Student: A proline follows a cysteine in one loop of our target, a 4Fe-4S ferredoxin-type domain-containing protein, and a nanobody is modelled against that spot.

The target sequence is: MPKKRYKIEYDPQACIGAGPCAAVSPEQWYLDEQRKAHAKGGIKNKATGHEILECDEAELDEHMNAAVSCPVQVIKIFDQETGKQLV

The starting nanobody is: EVQLVESGGGLVQAGGFLRLSCELRGSTFDYYFDAWFRQAPGKEREFVAGMNSKTYYEEFVKGRFTISRDNAKSTVYLQMSSLKPEDTAIYFCARLGLILIGGVYRQFAYWGRGTQVTVSS

In silico complex, binder last:
């Protein structure tokens, strides 16, 4: 399968348990039992502890809305076609 | 610059009503989210309700609280009904946004000073 255009990187250690990511984008984000937010399908990078997932244009706005709704900057989004950080 | 001016907090009996207001003056964002958070003593700050073009609520307030906006007054409201002692907290309004700087969206978060809501039995 071709690589998806966008990469989402999320630091759960910086999560303050506020909850808006899951409320705003429930199809893509959820809260675990410890009230930590997670993107569905994210895979943990052992070296950083960050969670990584990829998405297409169809899902991008939901991740942008999750990013804007978080009161700390813990969600980063990269455009893998240009190699530039979007968020 | 963005300025947030809150009002409407106070002491109310259980089962009562309050309307919080937050006047938001300042810039626009490419992506935005206007929200109310609350923090009770000894607890972490938690999301209550927020909006962009749609409204969003935490489960513990659904059916009791309503967020709305009057764009002509640049004001966001939180209408609270069926208040419970557990709703006692400092309520903060916030404007969260992403703005494009140097090809990267950067988050800006602006907070009000908070308003105390106390619900007595």
């Amino acid at each position: 399968m071709p690589k998806k255009r966008y990469k989402i990187e999320y630091d759960p250690q910086a999560c303050i348990g506020a909850g808006p990511c899951a409320a705003v984008s429930p199809e893509q984000w959820y809260l675990d039992e410890q009230r930590k937010a997670h993107a569905k399908g994210g895979i943990k990078n052992k070296a950083t502890g960050h969670e990584i997932l990829e998405c297409d244009e169809a899902e991008l706005d939901e991740h942008m809305n999750a990013a804007v709704s978080c009161p700390v900057q813990v969600i980063k989004i990269f455009d893998q076609e240009t190699g530039k950080q979007l968020v | 610059e963005v300025q947030l001016v809150e009002s409407g907090g106070g002491l109310v009996q259980a089962g009562g009503f309050l309307r919080l207001s937050c006047e938001l003056r300042g810039s626009t964002f490419d992506y935005y989210f206007d929200a109310w958070f609350r923090q009770a003593p000894g607890k972490e700050r938690e999301f209550v309700a927020g909006m962009n073009s749609k409204t969003y609520y935490e489960e513990f307030v659904k059916g009791r609280f309503t967020i709305s906006r009057d764009n002509a007054k640049s004001t966001v409201y939180l209408q609270m009904s069926s208040l419970k002692p557990e709703d006692t907290a400092i309520y903060f309004c916030a404007r969260l946004g992403l703005i494009l700087i140097g090809g990267v969206y950067r988050q800006f978060a602006y907070w009000g000073r908070g308003t105390q809501v106390t619900v007595s039995s």

What surrounds that proline?

Tutor: It is the target's Pro71, counting sequentially along each chain rather than by an antibody numbering scheme. The nanobody's Phe37, Leu96 and Trp111 rest against it. Nearby on the target are a helix bearing Met64 and Val68, and a strand bearing Leu86 and Val87. All the structures and outcomes we discuss are computed, and none comes from an assay.

Student: Characterise the effect of leucine in place of the nanobody's Gly97, in CDR3.

Tutor: Favourable: predicted binding improves, and this mutant becomes the parent, the design we build on. Leucine only grazes the target's Val68, as glycine did, but the nanobody's Gln107 gains a hydrogen bond to the target's Gln73 backbone. Replacing a flexible glycine may steady the loop.

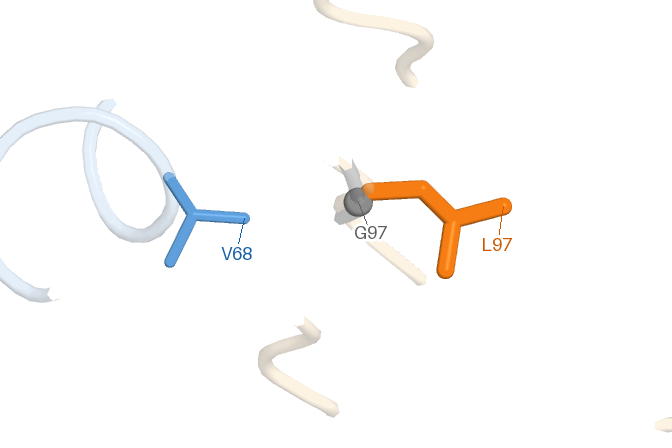
Leucine in place of Gly97, with the old side chain gray, the new one orange and the target's Val68 blue. Throughout, dashed lines are the polar contacts of just the one model drawn; the text follows the consensus of the predictions, so the two can differ.

Student: How would arginine in place of Asn52, in CDR2, with tyrosine in place of Leu97, change engagement?

Tutor: They weaken predicted engagement, so the parent stays. Arginine hydrogen-bonds to the target's Asn65, which asparagine hardly reached, while tyrosine still just brushes Val68. The nanobody's Gln107 loses its bond to Gln73. Either replacement could be responsible.

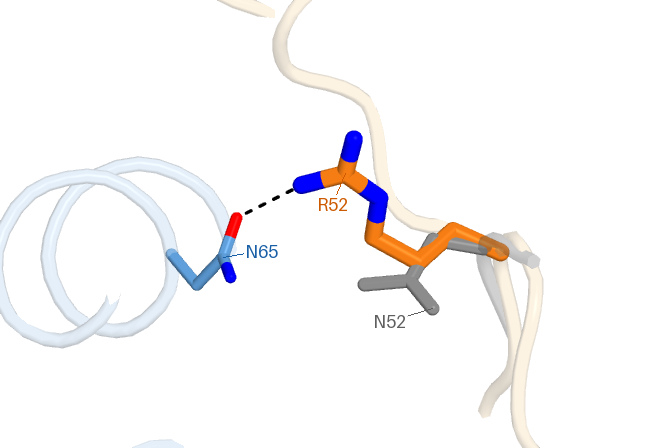
Arginine in place of Asn52, beside the target's Asn65.

Student: Does glutamate in place of Leu97, with proline in place of Gln107, weaken the interaction?

Tutor: No, the modelled interaction is essentially unaffected, and we keep the parent. Position 97 remains marginal. Proline lies against the target's Gln73 but gives up glutamine's hydrogen bonds to the backbone of Ala67, Val68, Cys70 and Gln73. The contacts don't explain why that costs so little.

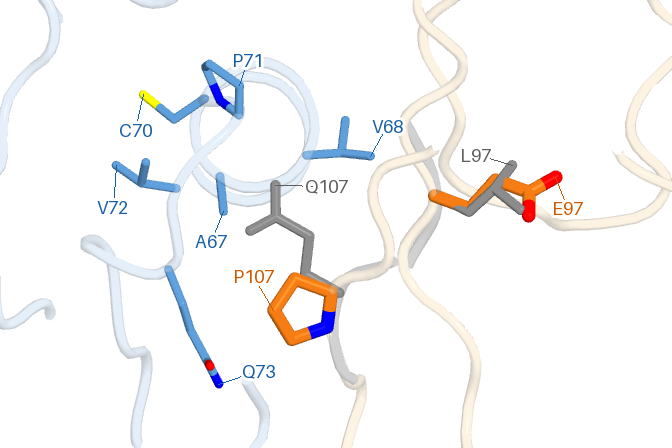
Proline in place of Gln107 and glutamate in place of Leu97, with the target's Ala67, Val68, Cys70 and Gln73.

Student: With tryptophan in place of both Tyr31, in CDR1, and Leu98, in CDR3, is the mutant stronger or weaker than the parent?

Tutor: Much weaker, by prediction, and it is dropped. Trp31 still covers the target's Met64 and Val68 but lacks tyrosine's hydrogen bond to Asp61. Trp98 spreads beyond Val68 to Ala67, Gln73 and Val87, while the nanobody's Tyr105 loses its packing against Met64 and Leu86. The bulky rings may crowd their neighbours.

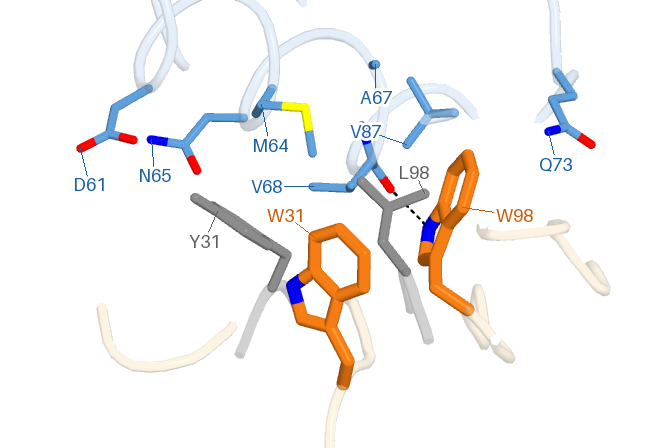
Tryptophan in place of Tyr31 and Leu98, with the target's Asp61, Met64, Val68 and Val87.

Student: Suppose someone put histidine in place of Tyr31 and proline in place of Leu98. Would that be an upgrade?

Tutor: No, a large predicted downgrade, so the parent stands. Histidine has no lasting contact where tyrosine reached the target's Asp61, Met64 and Val68. Proline still meets Val68 but may distort CDR3, where Tyr105 and Gln107 shed contacts. New framework salt bridges to the target's Arg35 and Lys36 don't compensate.

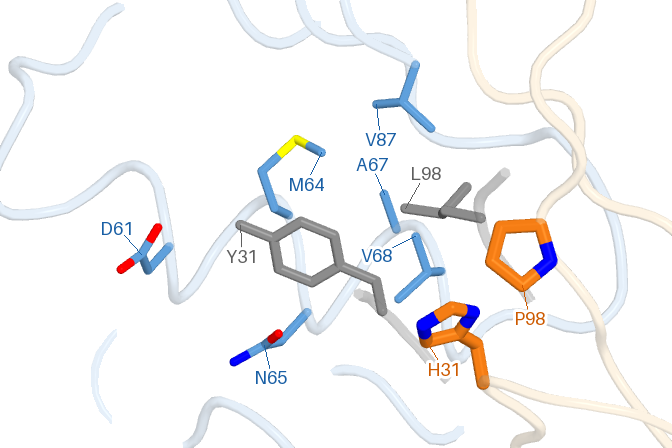
Histidine in place of Tyr31 and proline in place of Leu98, with the target's Asp61, Met64 and Val68.

Student: Characterise the effect of leucine in place of Tyr105, in CDR3.

Tutor: Neutral: predicted binding is about the same, and tyrosine stays. Leucine gives up packing on the target's Met64 and Leu86, and the nanobody's Gln107 loses some hydrogen bonds. The main-chain bond to Leu86 and the contact with Val87 survive, so the ring seems dispensable.

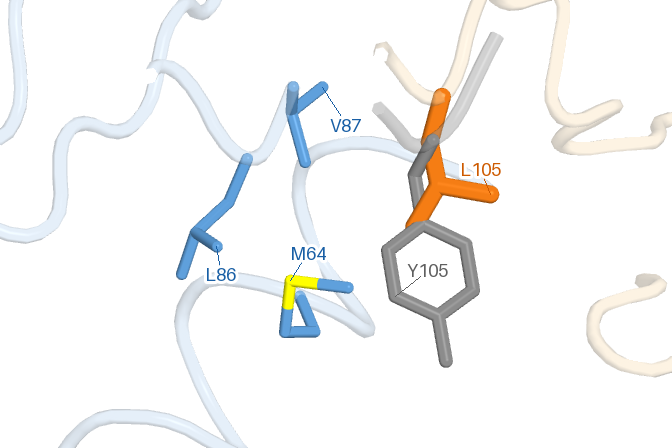
Leucine in place of Tyr105, with the target's Met64, Leu86 and Val87.

Student: How would tryptophan in place of Phe33, in CDR1, with arginine in place of Tyr105, change engagement?

Tutor: Engagement is predicted to weaken, so neither is kept. Tryptophan holds the target's Val24 and Ser69 but loses Pro20. Arginine retains the same contacts with Leu86 and Val87 that leucine did. A larger ring fitting poorly, or a charge beside a nonpolar surface, could account for it.

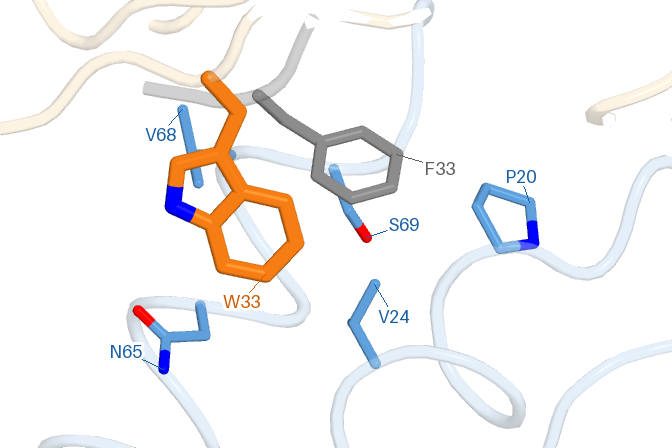
Tryptophan in place of Phe33, with the target's Pro20, Val24 and Ser69.

Student: Does tyrosine in place of Glu58, in CDR2, with asparagine in place of Tyr105, weaken the interaction?

Tutor: No, the computed interaction is much the same, and the parent remains. Glutamate's salt bridge to the target's Arg35 goes. Asparagine leaves Met64 but keeps Val87 and the main-chain bond to Leu86, adding another hydrogen bond to that backbone.

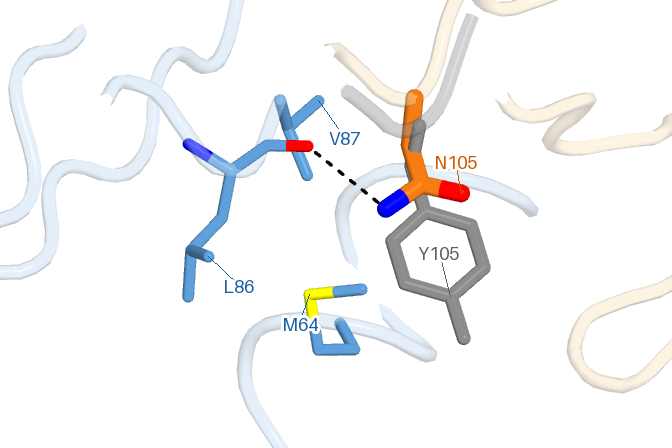
Asparagine in place of Tyr105, with the target's Met64, Leu86 and Val87.

Student: Is a mutant with only leucine in place of Glu58 stronger or weaker?

Tutor: Neither; it is predicted to bind equivalently, and we leave it aside. Leucine scarcely reaches the target's Arg35, but the nanobody's Glu46 now forms a salt bridge there, perhaps making up for the lost one.

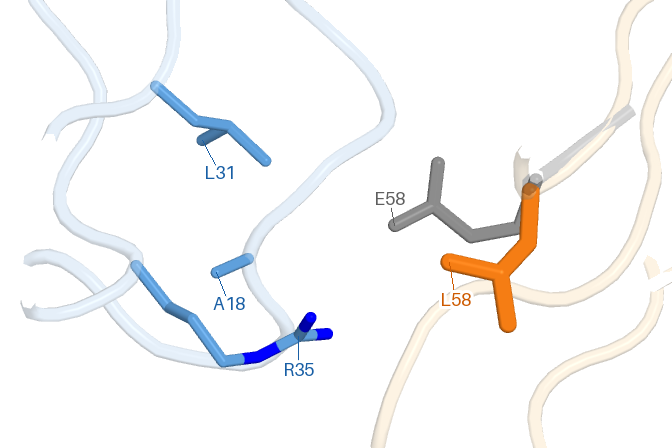
Leucine in place of Glu58, with the target's Ala18, Leu31 and Arg35.

Student: Suppose we put isoleucine in place of Val104 and lysine in place of Gln107, both in CDR3. An upgrade?

Tutor: Yes, a predicted upgrade, and this is the new parent. Isoleucine sits on the target's Val87, as valine did, with more nonpolar surface to offer. Lysine keeps the bonds to the Val68 and Cys70 backbone, though not those to Ala67 and Gln73. The nanobody's Leu98 also gains Ala67. A positive charge should suit carbonyl oxygens at a helix end, but neither replacement can take sole credit.

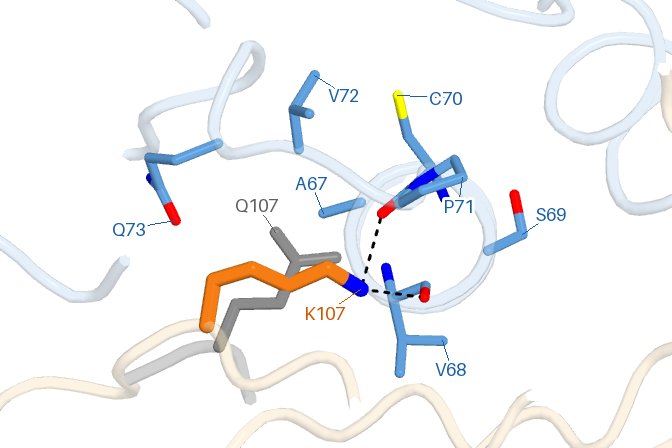
Lysine in place of Gln107, with the target's Ala67, Val68, Cys70 and Gln73.

Student: Characterise the effect of threonine in place of Ile104.

Tutor: Neutral: modelled binding is essentially unaltered, so isoleucine stays. Threonine, branched in the same way, still rests on the target's Val87 and adds a hydrogen bond to the Gln85 backbone, which may offset its smaller size.

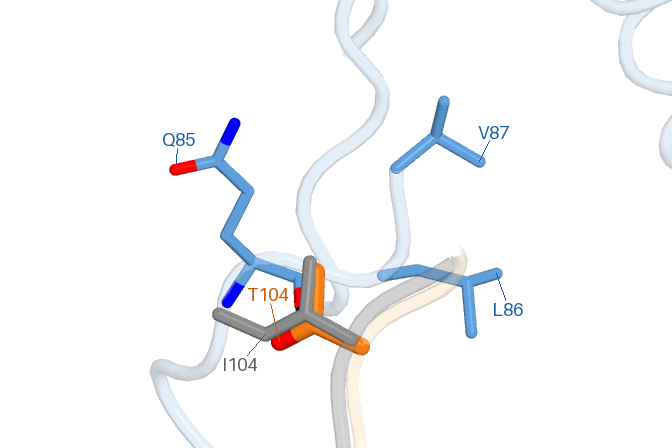
Threonine in place of Ile104, with the target's Gln85, Leu86 and Val87.

Student: How would tryptophan in place of Leu97, with isoleucine in place of Tyr105, change engagement?

Tutor: They sharply weaken predicted engagement, and the parent is retained. Tryptophan loses even the faint touch on the target's Val68. Isoleucine keeps the main-chain bond to Leu86 but none of tyrosine's packing, even on Val87. The nanobody's Tyr31 also comes away from Asp61, Met64 and Val68, suggesting a wider disturbance.

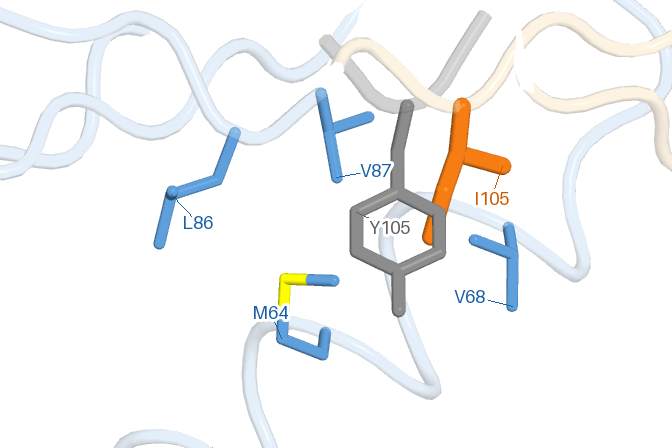
Isoleucine in place of Tyr105, with the target's Met64, Val68, Leu86 and Val87.

Student: Does valine in place of Ile104, with proline in place of Lys107, weaken the interaction?

Tutor: Yes, it is predicted to weaken, so both are discarded. Valine slips off the target's Val87, proline cannot donate hydrogen bonds to Val68 and Cys70, and the nanobody's Leu98 loses Ala67. Since proline was tolerated in an earlier pairing, this may simply undo the last gain.

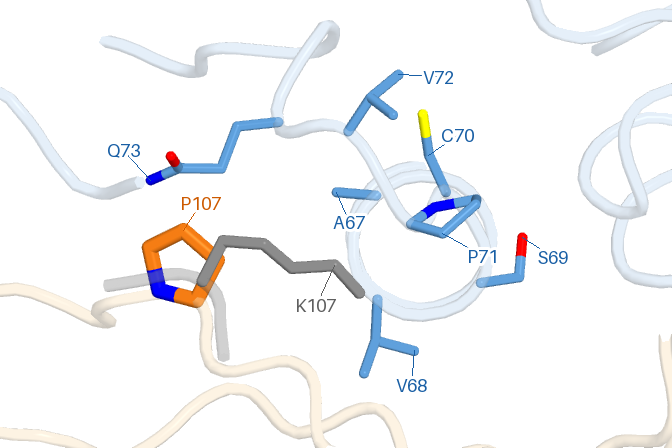
Proline in place of Lys107, with the target's Val68, Cys70 and Gln73.

Student: With methionine in place of Phe33 and glutamate in place of Leu98, is the mutant stronger or weaker?

Tutor: Far weaker in the prediction, and the parent holds. Methionine loses the target's Val68 and glutamate loses Ala67, while the nanobody's Tyr31 and Ile104 lose Met64 and Val87 respectively. A carboxylate against nonpolar Val68 is a plausible cause, though the missing ring may matter too.

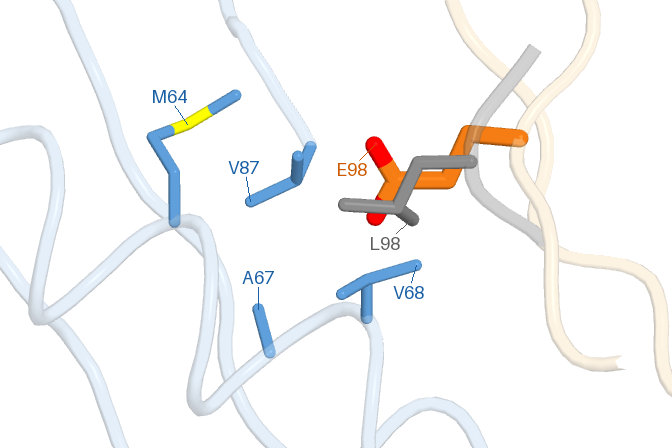
Glutamate in place of Leu98, with the target's Met64, Ala67, Val68 and Val87.

Student: Suppose we put alanine in place of Phe29, in CDR1, and leucine in place of Tyr105. An upgrade?

Tutor: Yes, an upgrade as computed, and it becomes the parent. Position 29 has no stable target contact either way. Leucine again leaves the target's Met64 while keeping Val87 and the Leu86 backbone bond. The nanobody's Phe47 gains Gly19 and Ala23, and Lys107 bonds to Gln73, while Tyr31 and Tyr56 shed contacts. The pose may settle differently. Leucine alone was neutral, but in an earlier parent, so the credit remains uncertain.

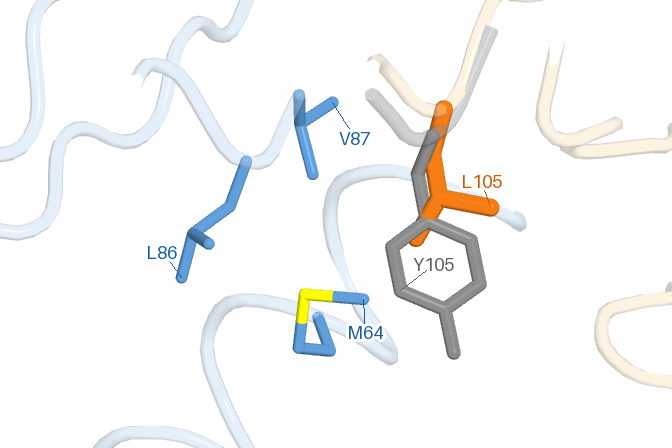
Leucine in place of Tyr105, with the target's Met64, Leu86 and Val87.

Student: Characterise the effect of glycine in place of Tyr32, in CDR1.

Tutor: Unfavourable: predicted binding suffers, so tyrosine stays. Both only skim the target's Val68. Elsewhere the nanobody's Phe47 loses Gly19, while Tyr31 and Lys107 gain Val68. The contacts explain little; perhaps tyrosine supports the loop's shape.

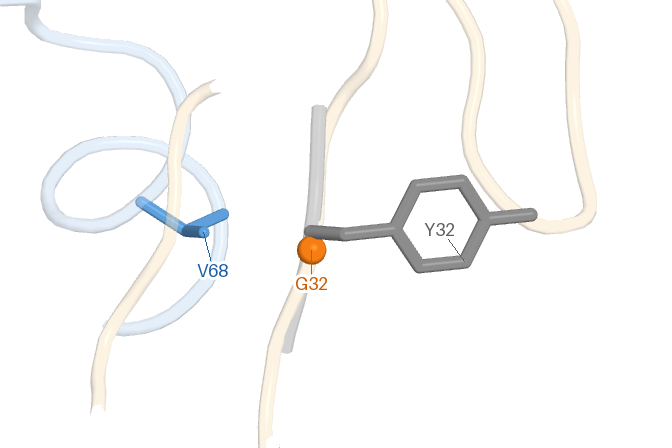
Glycine in place of Tyr32, near the target's Val68.

Student: How would asparagine in place of Ile104 change engagement?

Tutor: It greatly weakens modelled engagement, and we keep isoleucine, which packs against the target's Gln85 and Val87. Asparagine merely brushes Lys84, Gln85 and Leu86, and the nanobody's Leu98 and Lys107 lose contacts too. Threonine was tolerated, so the trouble seems to be losing the fit against Val87 more than polarity itself.

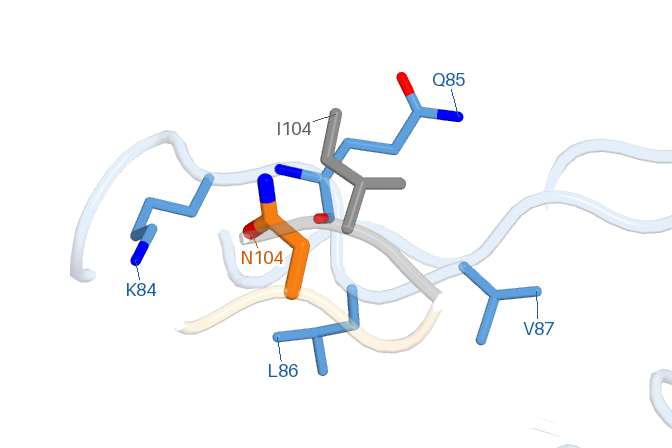
Asparagine in place of Ile104, with the target's Lys84, Gln85, Leu86 and Val87.

Student: Does tryptophan in place of Leu98, with isoleucine in place of Leu105, weaken the interaction?

Tutor: Yes, the predicted interaction is far weaker, and the parent stays. Leu98 had covered the target's Ala67, Val68 and Val87, with Leu105 holding the strand. The mutant has no reliable modelled arrangement, so new contacts can't be read. Each replacement also appeared in an earlier poor pairing.

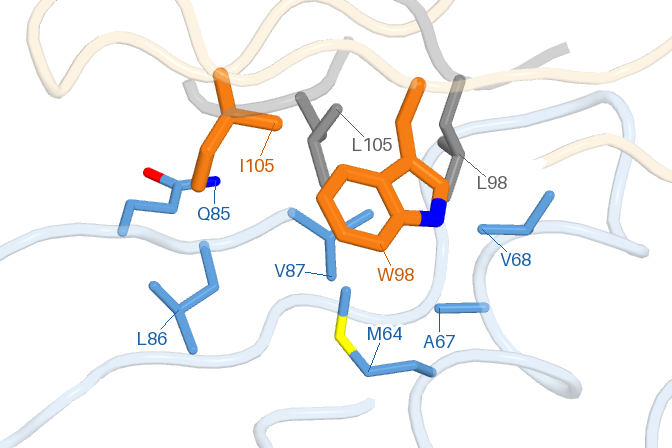
Tryptophan in place of Leu98 and isoleucine in place of Leu105, with the target's Ala67, Val68, Leu86 and Val87.

Student: With proline in place of Phe33 and methionine in place of Leu98, is the mutant stronger or weaker?

Tutor: A much weaker binder by prediction, so it isn't adopted. Again its position on the target is too uncertain to describe. Phe33 had covered the target's Val24, Val68 and Ser69, and Leu98 also met Val68. Changing both may undo the packing around that helix.

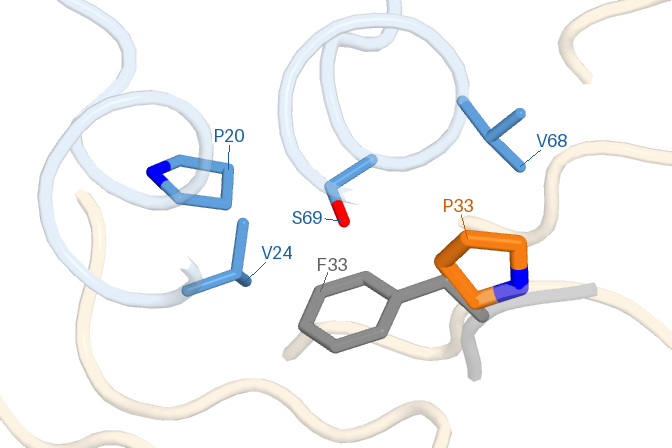
Proline in place of Phe33, with the target's Pro20, Val24, Val68 and Ser69.

Student: Which design is best overall?

Tutor: The one carrying Ala29, Leu97, Ile104, Leu105 and Lys107. It is predicted to bind far better than the start, with a confidently modelled interface.

Its sequence is: EVQLVESGGGLVQAGGFLRLSCELRGSTADYYFDAWFRQAPGKEREFVAGMNSKTYYEEFVKGRFTISRDNAKSTVYLQMSSLKPEDTAIYFCARLLLILIGGILRKFAYWGRGTQVTVSS

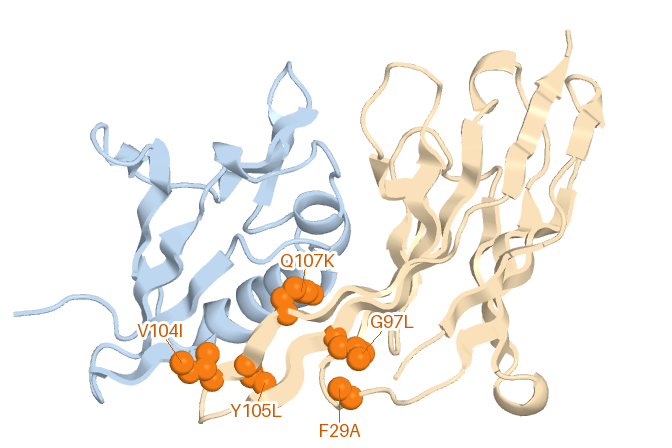
The whole final complex, with the target pale blue, the nanobody pale orange and side chains that differ from the start as orange spheres.

Student: So what does this target want from a binder?

Tutor: The predictions favour close nonpolar packing, with hydrogen bonds to exposed backbone. The nanobody's Phe37, Leu96, Ala109 and Trp111 surround the target's Pro71, and Phe47 and Tyr56 cover the stretch from Gly19 to Val24, though none of these was varied. Phe33 and Leu98 flank the target's Val68 and are best kept: every mutant changing either fared worse, albeit always alongside another replacement.

At the target's Val87, the predictions favour isoleucine at 104, with threonine tolerated and asparagine to be avoided. Position 105 bonds to Leu86 through its main chain and needs no ring; leucine suits it. Lysine at 107 appears to suit the target's backbone from Ala67 to Cys70, and leucine is preferred over glycine at 97. Glu58's salt bridge seems optional.

They disfavour glycine at 32 and, on the evidence of paired replacements, large aromatics at 97 or 98, isoleucine at 105 and replacing Tyr31. An added hydrogen bond or salt bridge is no guarantee of better predicted binding, especially when packing elsewhere is lost.